An arginine on one of the target's helices offers a positive charge right beside a patch of leucines and alanines. That mixed surface, on a Phyllobacteriaceae protein annotated as "twin-arginine translocation pathway signal", is the site for a series of nanobody variants. Nothing here is measured in a lab: structures and effects on binding alike are computed.

The target, possibly a single domain of the protein: MSLALSRRSFLASASAAAVVATMPAGGAALAASPASAPAAVLPAFVVGTPGEYDWHAYVAENAEQAFRMWVQDRGDDECEFDPEFVTRMPAWDGRDPDTIRPADWLRADLGHCCERCGYETHSDSGAQIVAGEVVCEECLTFADRVLCDPEDALDDLINRIADEGEEDTREWLEGAGHWRLAEADLWPKALAAVAAGDAA

The starting nanobody: EVQLVESGGGLVQPGGSLTLSCAASGFTYGILLMAWYRQAPGKKRELVAGVFISGSHGYMDSVKGRFTISRDNAKNSVYLQMNSLRAEDTAVYYCAADVLDSSGNLDSYWGQGTLVTVSS

Structure prediction before any mutation:
């Protein structure tokens, strides 16, 4: 069975980085008469099938070289260069592809697959970075929110207490095993906010 | 595998002091809560103090003003400074940690316990 990991990791791109080491350095400035391309820094690219999540990061002299590296990593023998597969990533210039983490992809507004459900997600859709892994909004738990964004966790409690009541909200936290996360700090704050009329 | 290593228990006179320590290792996600519980013979285990990854903390009423909990996130360690100890503080003290798993759920882990005896 083909391993269709929805997160095609930049670790696979680390293998492609070894291939980059056999290419001439400093080439980006030569192709386009650029005003400021650094001679010692290879440009960064993301290569992958449009609409798919088979994308990987590469450092290469130009887009065509990056595309060939991606084709080679896939085990394909011959494939014509298609510029729609290649996106220039100036923010990653000179970085070792092995250091490009899921968080970097999300910050660049590139999609990434959710670690829990495998479906595509983006930061604009409420995805979060939980311990270095991309998690979509639908898969986030209260515990995840407490780790990543305690203010968002507090807002969720305030709204739930206002909508469903204090007792039902507490039962929900207890049933999920999350009550202890709220008990000492977030719960008293949420109760105070609801009492002050901050409920929607 | 997650491990909690406790230390610092012992025999102490009433009015004395002890510091309990607990270090966590072997987790892959964050430890959201570290806490101390205690259990005296024939009694239910009870929360003594807890501290969140944020630094927010709480105490049971009977130890407020005498016990101080603190946490070192860099070392994944929690400490319980116990002052003005009383005979009723005699118990086995357990370190507990609530660790986020890869599914977004919490798993609770417990240490083996360290005995604190307050006796003249």
């Amino acid at each position: 069975m083909s391993l269709a990991l929805s997160r095609r990791s930049f670790l696979a791109s680390a293998s492609a980085a070894a291939v980059v080491a056999t290419m001439p350095a400093g080439g980006a400035a030569l192709a386009a008469s650029p005003a400021s391309a650094p001679a010692a820094v290879l440009p960064a690219f993301v290569v992958g099938t449009p609409g798919e999540y088979d994308w990987h990061a590469y450092v290469a002299e130009n887009a065509e070289q990056a595309f060939r590296m991606w084709v080679q990593d896939r085990g394909d023998d011959e494939c014509e260069f298609d510029p729609e597969f290649v996106t220039r990533m100036p923010a990653w210039d000179g970085r070792d592809p092995d250091t490009i983490r899921p968080a970097d992809w999300l910050r660049a507004d590139l999609g990434h697959c959710c670690e829990r459900c495998g479906y595509e997600t983006h930061s604009d859709s409420g995805a979060q970075i939980v311990a270095g892994e991309v998690v979509c909004e639908e898969c986030l738990t209260f515990a995840d929110r407490v780790l990543c964004d305690p203010e968002d966790a507090l807002d969720d409690l305030i709204n739930r207490i206002a909508d469903e009541g204090e007792e039902d909200t507490r039962e929900w936290l207890e049933g999920a095993g999350h009550w202890r996360l709220a008990e000492a700090d977030l719960w008293p704050k949420a109760l105070a906010a609801v009492a002050a009329g901050d409920a929607a | 595998e997650v491990q909690l290593v406790e230390s610092g228990g012992g025999l102490v006179q009433p009015g004395g002091s002890l510091t309990l320590s607990c270090a966590a290792s072997g987790f892959t996600y964050g430890i959201l809560l570290m806490a101390w519980y205690r259990q005296a013979p024939g009694k239910k285990r009870e929360l003594v103090a807890g501290v969140f990854i944020s630094g927010s903390h709480g105490y049971m009423d009977s130890v407020k003003g005498r016990f101080t909990i603190s946490r070192d996130n860099a070392k994944n360690s929690v400490y319980l400074q116990m002052n003005s100890l009383r005979a009723e503080d005699t118990a086995v003290y357990y370190c507990a940690a609530d660790v986020l798993d890869s599914s977004g759920n919490l798993d609770s882990y417990w240490g083996q316990g360290t005995l604190v005896t307050v006796s003249s």

Numbering runs sequentially along each chain, not by an antibody scheme. At the start, the binder's Asp98 forms a salt bridge with that arginine, Arg180. Each variant is built on the best design so far and compared with it.

## Variant 1

Q: What does p.Gly30Arg + p.Gly104Ala do in the binding loops CDR1 and CDR3?

A: Predicted affinity rises, and both swaps carry forward. Arg30, like the glycine, only grazes target Leu147. Position 104 trades a backbone hydrogen bond to target Thr141 for light contact with Arg116 and Asp144. The pose shifts, bringing binder Leu32 against target Val146 and binder Leu33 against target Leu181. That added packing may outweigh the contacts lost, though neither swap can be credited alone.

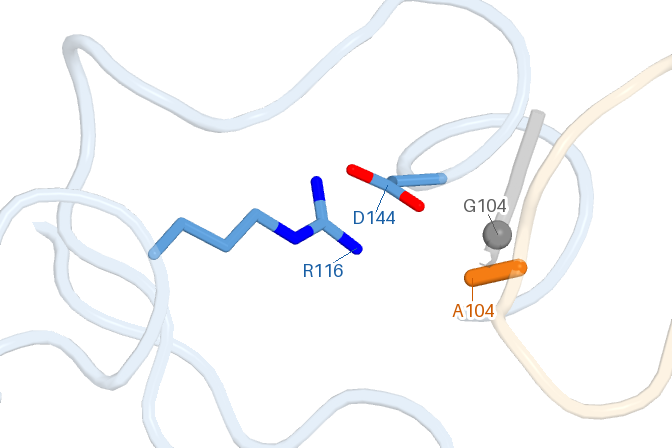
The p.Gly104Ala swap near target Arg116 and Asp144, with the old binder overlaid on the new pose, the old residue gray, the new orange and target residues blue. These views use one predicted model apiece and draw its polar contacts as dashes; the discussion ignores those that don't recur across predictions.

## Variant 2

Q: How does p.Gly50Val fare in CDR2?

A: It is predicted to bind worse. Gly50 brushes target Ala184, and the valine variant cannot be placed reliably. There may be too little room for a branched side chain.

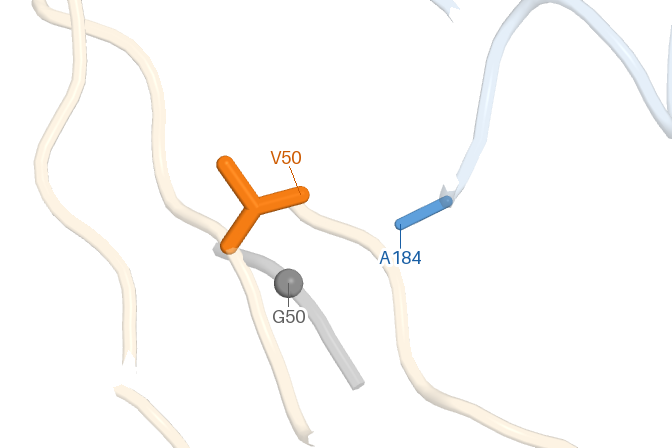
The p.Gly50Val swap beside target Ala184.

## Variant 3

Q: What about p.Ala96Leu + p.Tyr109Phe, at the ends of CDR3?

A: Predicted affinity falls. Beforehand, Ala96 lightly touches target Arg180 and Tyr109 makes a backbone hydrogen bond to it; afterward, the pose is uncertain. Phenylalanine could keep a backbone bond, so leucine's bulk is a plausible but unproven cause.

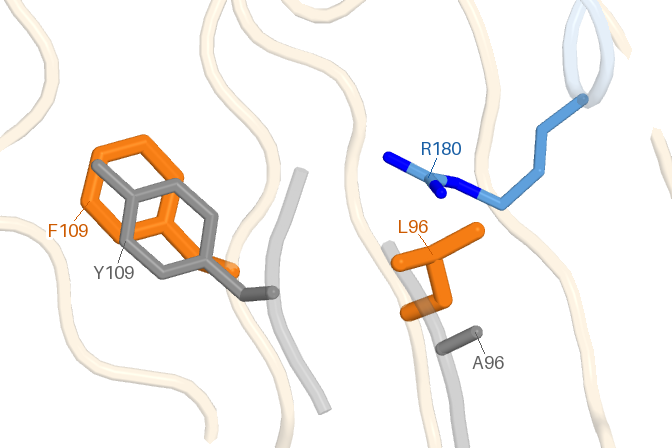
The p.Ala96Leu + p.Tyr109Phe swaps around target Arg180.

## Variant 4

Q: What follows from p.Asp98Tyr in CDR3?

A: The swap is predicted to be strongly deleterious. Asp98 rests against target Arg180 and Leu181 and pairs with the arginine's charge. With tyrosine, no dependable pose emerges, perhaps because a large neutral ring fits poorly where a small acid sat.

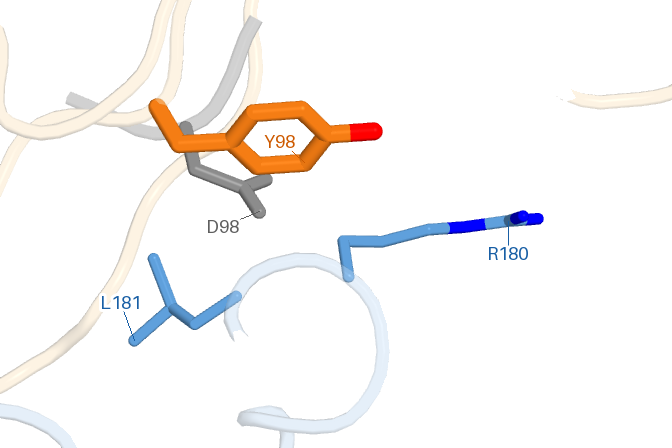
The p.Asp98Tyr swap beside target Arg180 and Leu181.

## Variant 5

Q: What if a CDR2 swap joins it, in p.Phe52Arg + p.Asp98Tyr?

A: This variant is predicted to bind far worse, and its placement is unresolved. Phe52 lies against target Val146, Leu181, Asp185 and Leu186, a mostly greasy surface that may disfavor arginine. However, the tyrosine swap alone could account for the result.

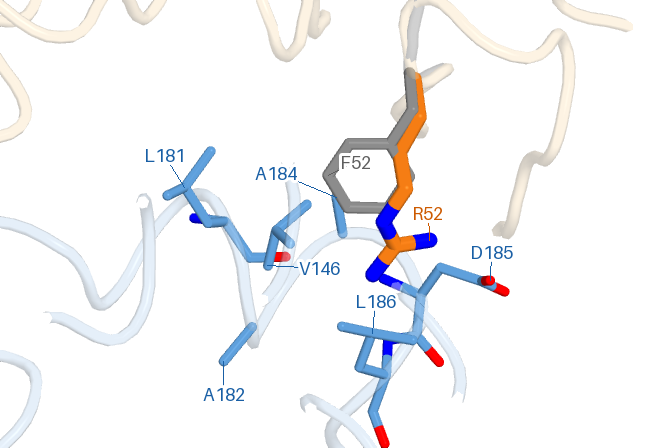
The p.Phe52Arg swap overlaid on the earlier pose, near target Val146, Leu181, Asp185 and Leu186.

## Variant 6

Q: How does CDR2 respond to p.His57Thr + p.Gly58Ser?

A: Predicted affinity falls sharply, leaving no trustworthy pose. Both original residues skim target Asp185, and Gly58 also skims Ala184. Such faint contacts do not explain so large a loss.

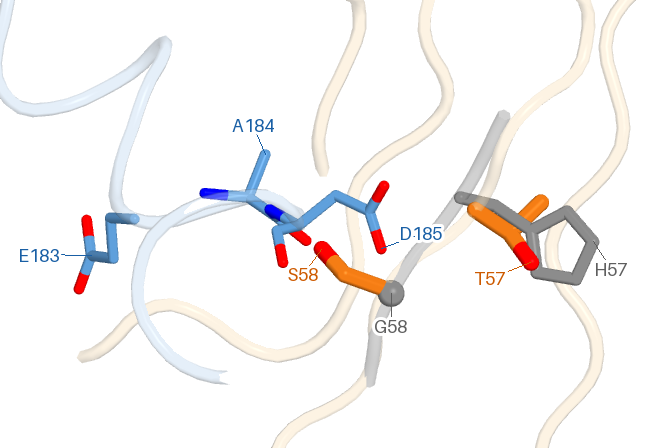
The p.His57Thr + p.Gly58Ser swaps overlaid on the earlier pose, near target Glu183, Ala184 and Asp185.

## Variant 7

Q: And p.Gly58Asp on its own?

A: It is predicted to be deleterious. The new contacts are uncertain, but an acid here could repel target Asp185. Since serine also appears in a losing variant, this position may simply need glycine's size or flexibility.

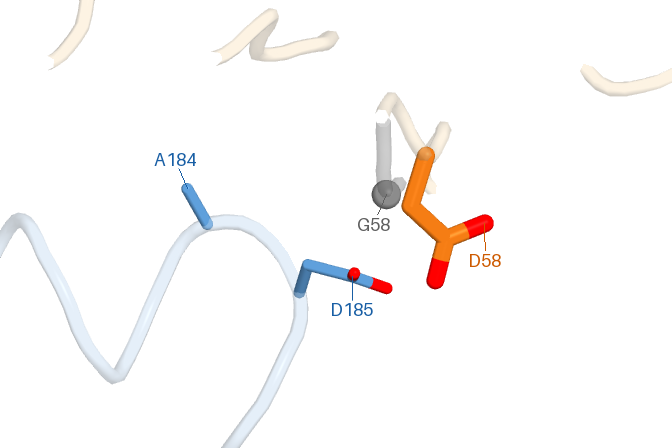
The p.Gly58Asp swap beside target Ala184 and Asp185.

## Variant 8

Q: What comes of p.Ala104Val + p.Leu106Ile in CDR3?

A: The pair is predicted to bind much worse. Ala104 sits at the edge of target Arg116 and Asp144, while Leu106 nestles against target His178 and Leu181. The variant has no settled pose. Both replacements branch next to the backbone, and either might distort the loop.

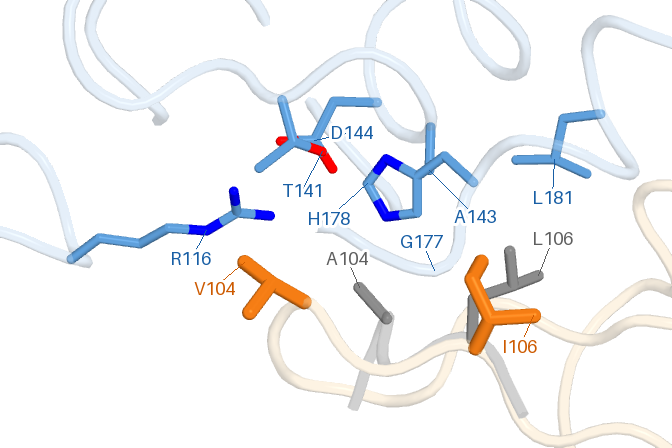
The p.Ala104Val + p.Leu106Ile swaps near target Arg116, Asp144, His178 and Leu181.

## Variant 9

Q: What does p.Leu33Ile + p.Phe52Met do across CDR1 and CDR2?

A: It is predicted to be neutral and is not kept. Leu33 contacts target Arg180, Leu181 and Ala184, whereas isoleucine retains only Leu181. Met52 keeps only target Leu186 from phenylalanine's patch. A new hydrogen bond from binder Ser56 to target Asp185 may offset the thinner packing.

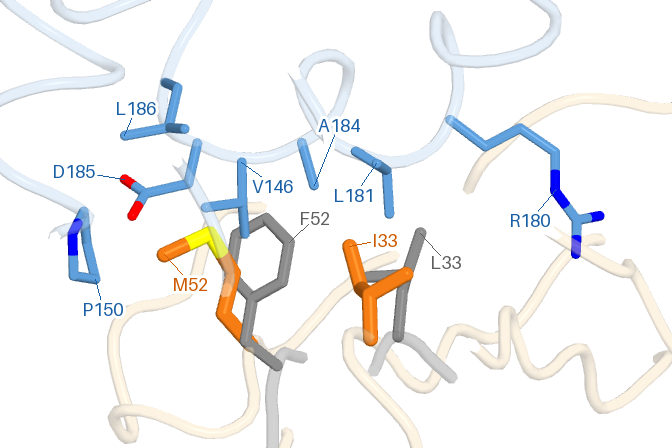
The p.Leu33Ile + p.Phe52Met swaps near target Val146, Arg180, Leu181 and Leu186.

## Variant 10

Q: Where does p.Ala96Gln + p.Ala104Trp take CDR3?

A: Predicted affinity falls steeply. The alanines make only glancing contact, Ala96 with target Arg180 and Ala104 with target Arg116 and Asp144. Either larger replacement might crowd the interface, but there is no reliable structure to show it.

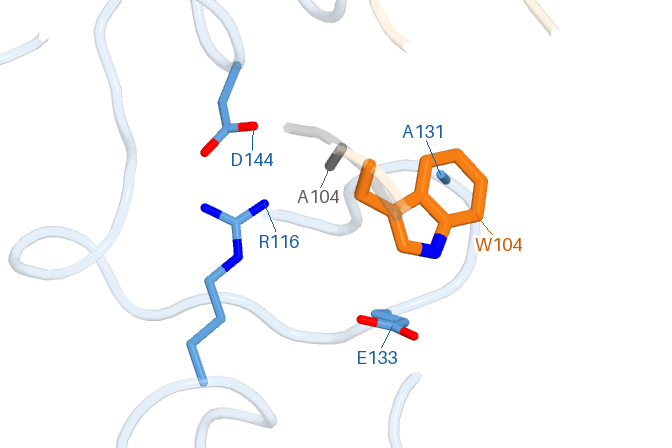
The p.Ala104Trp swap overlaid on the earlier pose, near target Arg116, Ala131, Glu133 and Asp144.

## Variant 11

Q: How about p.Leu100Lys + p.Ser108Trp in the same loop?

A: It is predicted to bind worse, with an uncertain pose. Leu100 leans on target Leu147, and Ser108 lies just within reach of target Gly177 and Arg180. Charge at the greasy contact or bulk near the arginine could be responsible.

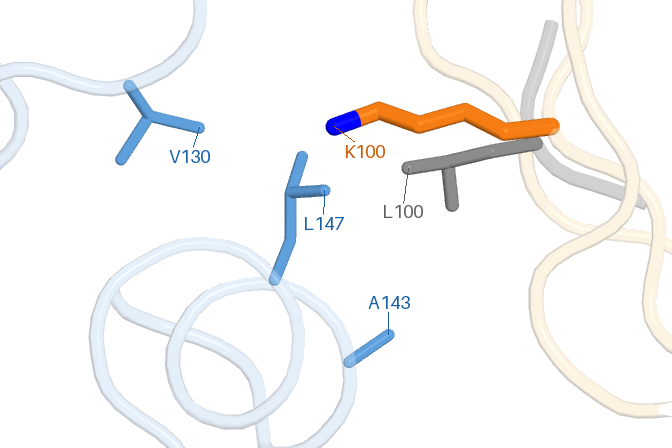
The p.Leu100Lys swap overlaid on the earlier pose, near target Val130, Ala143 and Leu147.

## Variant 12

Q: What happens with p.Asp98Glu in CDR3?

A: The swap is predicted to be beneficial and joins the best design so far. Glutamate, one carbon longer, still rests against target Arg180 and Leu181, although the salt bridge is no longer seen. Binder Tyr29 gains a hydrogen bond to the backbone of target Ala131 and contact with Leu147, while binder Leu32 loses target Val146. The benefit may therefore come from small adjustments across the interface.

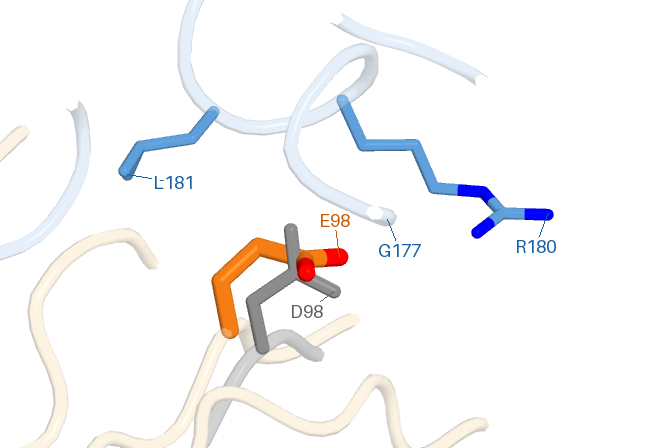
The p.Asp98Glu swap beside target Gly177, Arg180 and Leu181.

## Variant 13

Q: What is the effect of p.Leu33Asp + p.Ser102Phe, in CDR1 and CDR3?

A: Predicted affinity falls a long way, and the binder adopts a different pose. Leu33 lies against target Leu181 and Ala184, but aspartate finds no lasting partner. Phe102 meets target Ala131 more fully than serine does. Losing the hydrophobic contact at 33 seems the likelier cause, though it is not tested alone.

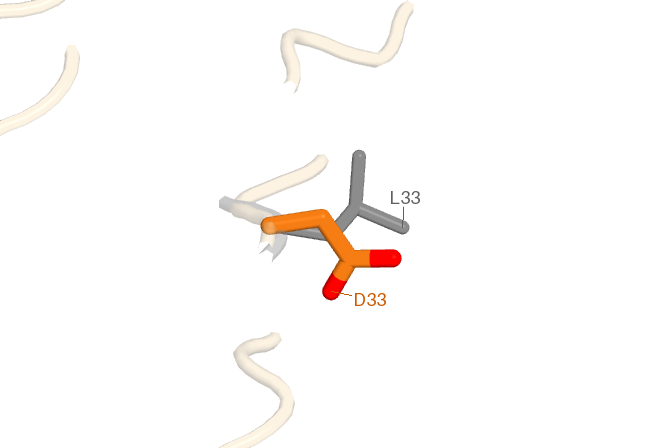
The p.Leu33Asp swap, with the old binder overlaid on the new pose.

## Variant 14

Q: How does p.Gly50Lys + p.Leu106Tyr, in CDR2 and CDR3, compare?

A: It is predicted to be highly deleterious. No credible pose shows the new contacts. Lysine adds bulk near target Ala184, as valine did, and tyrosine may not fit leucine's place against target His178 and Leu181.

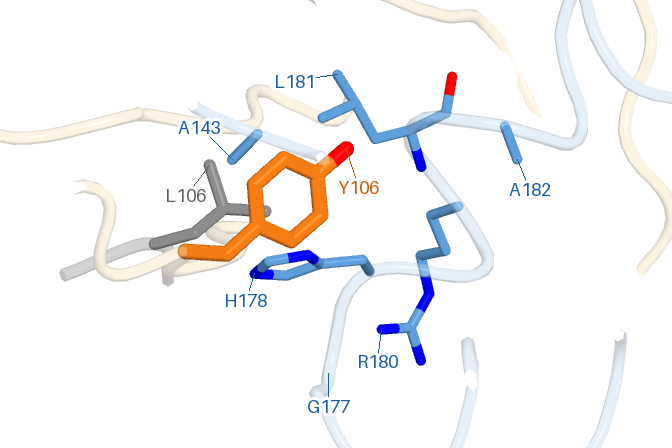
The p.Leu106Tyr swap overlaid on the earlier pose, near target Ala143, His178, Arg180 and Leu181.

## Variant 15

Q: What does p.Phe52Leu + p.His57Tyr do in CDR2?

A: The variant is predicted to bind better, and both swaps stay. Leu52 keeps target Val146 and Leu186 but gives up Leu181. Tyr57, like histidine, only brushes target Asp185. Binder Ser56 gains a hydrogen bond to target Lys189, suggesting that the pair seats the loop more favorably.

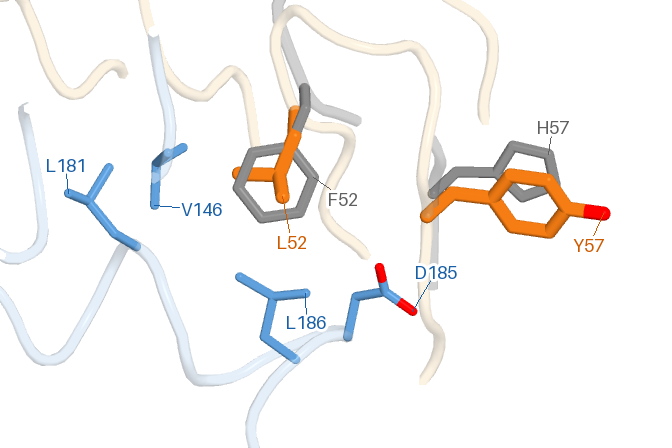
The p.Phe52Leu + p.His57Tyr swaps near target Val146, Leu181, Asp185 and Leu186.

## The best design

Variant 15 is the overall best and is predicted to bind far better than the start, with a confidently modelled interface. It carries p.Gly30Arg + p.Phe52Leu + p.His57Tyr + p.Asp98Glu + p.Gly104Ala.

Its sequence: EVQLVESGGGLVQPGGSLTLSCAASGFTYRILLMAWYRQAPGKKRELVAGVLISGSYGYMDSVKGRFTISRDNAKNSVYLQMNSLRAEDTAVYYCAAEVLDSSANLDSYWGQGTLVTVSS

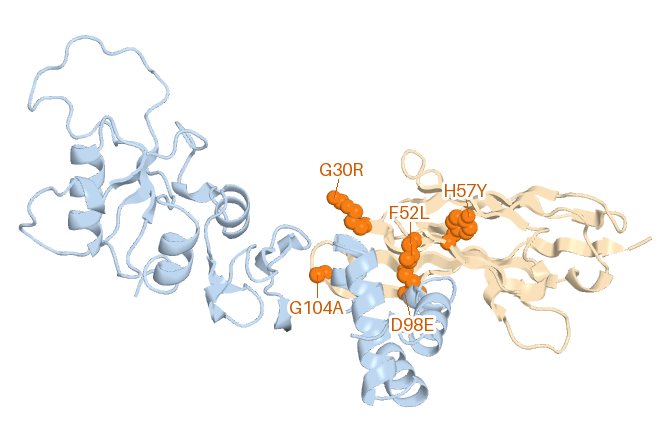
The final complex, with the target pale blue, the binder pale orange and side chains that differ from the start as orange spheres.

## What this target wants

The predictions favor a hydrophobic core of leucines. Binder Leu32, Leu33 and Leu106 converge on target Leu181, while binder Leu52 covers target Val146 and Leu186. Alongside, binder Tyr29, Arg30 and Leu32 meet target Leu147.

Beside target Arg180, they favor an acid at binder position 98, with glutamate ahead of aspartate even without a salt bridge. Binder Ser108 hydrogen-bonds to that arginine, and framework Trp110 lies against it. Other hydroxyl-bearing residues supply polar links: binder Tyr37 to target Glu183, and binder Ser56 to target Asp185 and Lys189.

The clearest things to avoid in the binder are tyrosine at 98, valine at 50 and aspartate at 58; glycine remains the favored choice at the latter two. Paired swaps argue more tentatively against charge at 33 or 100, bulk at 96, 104 or 108, and replacing Leu106.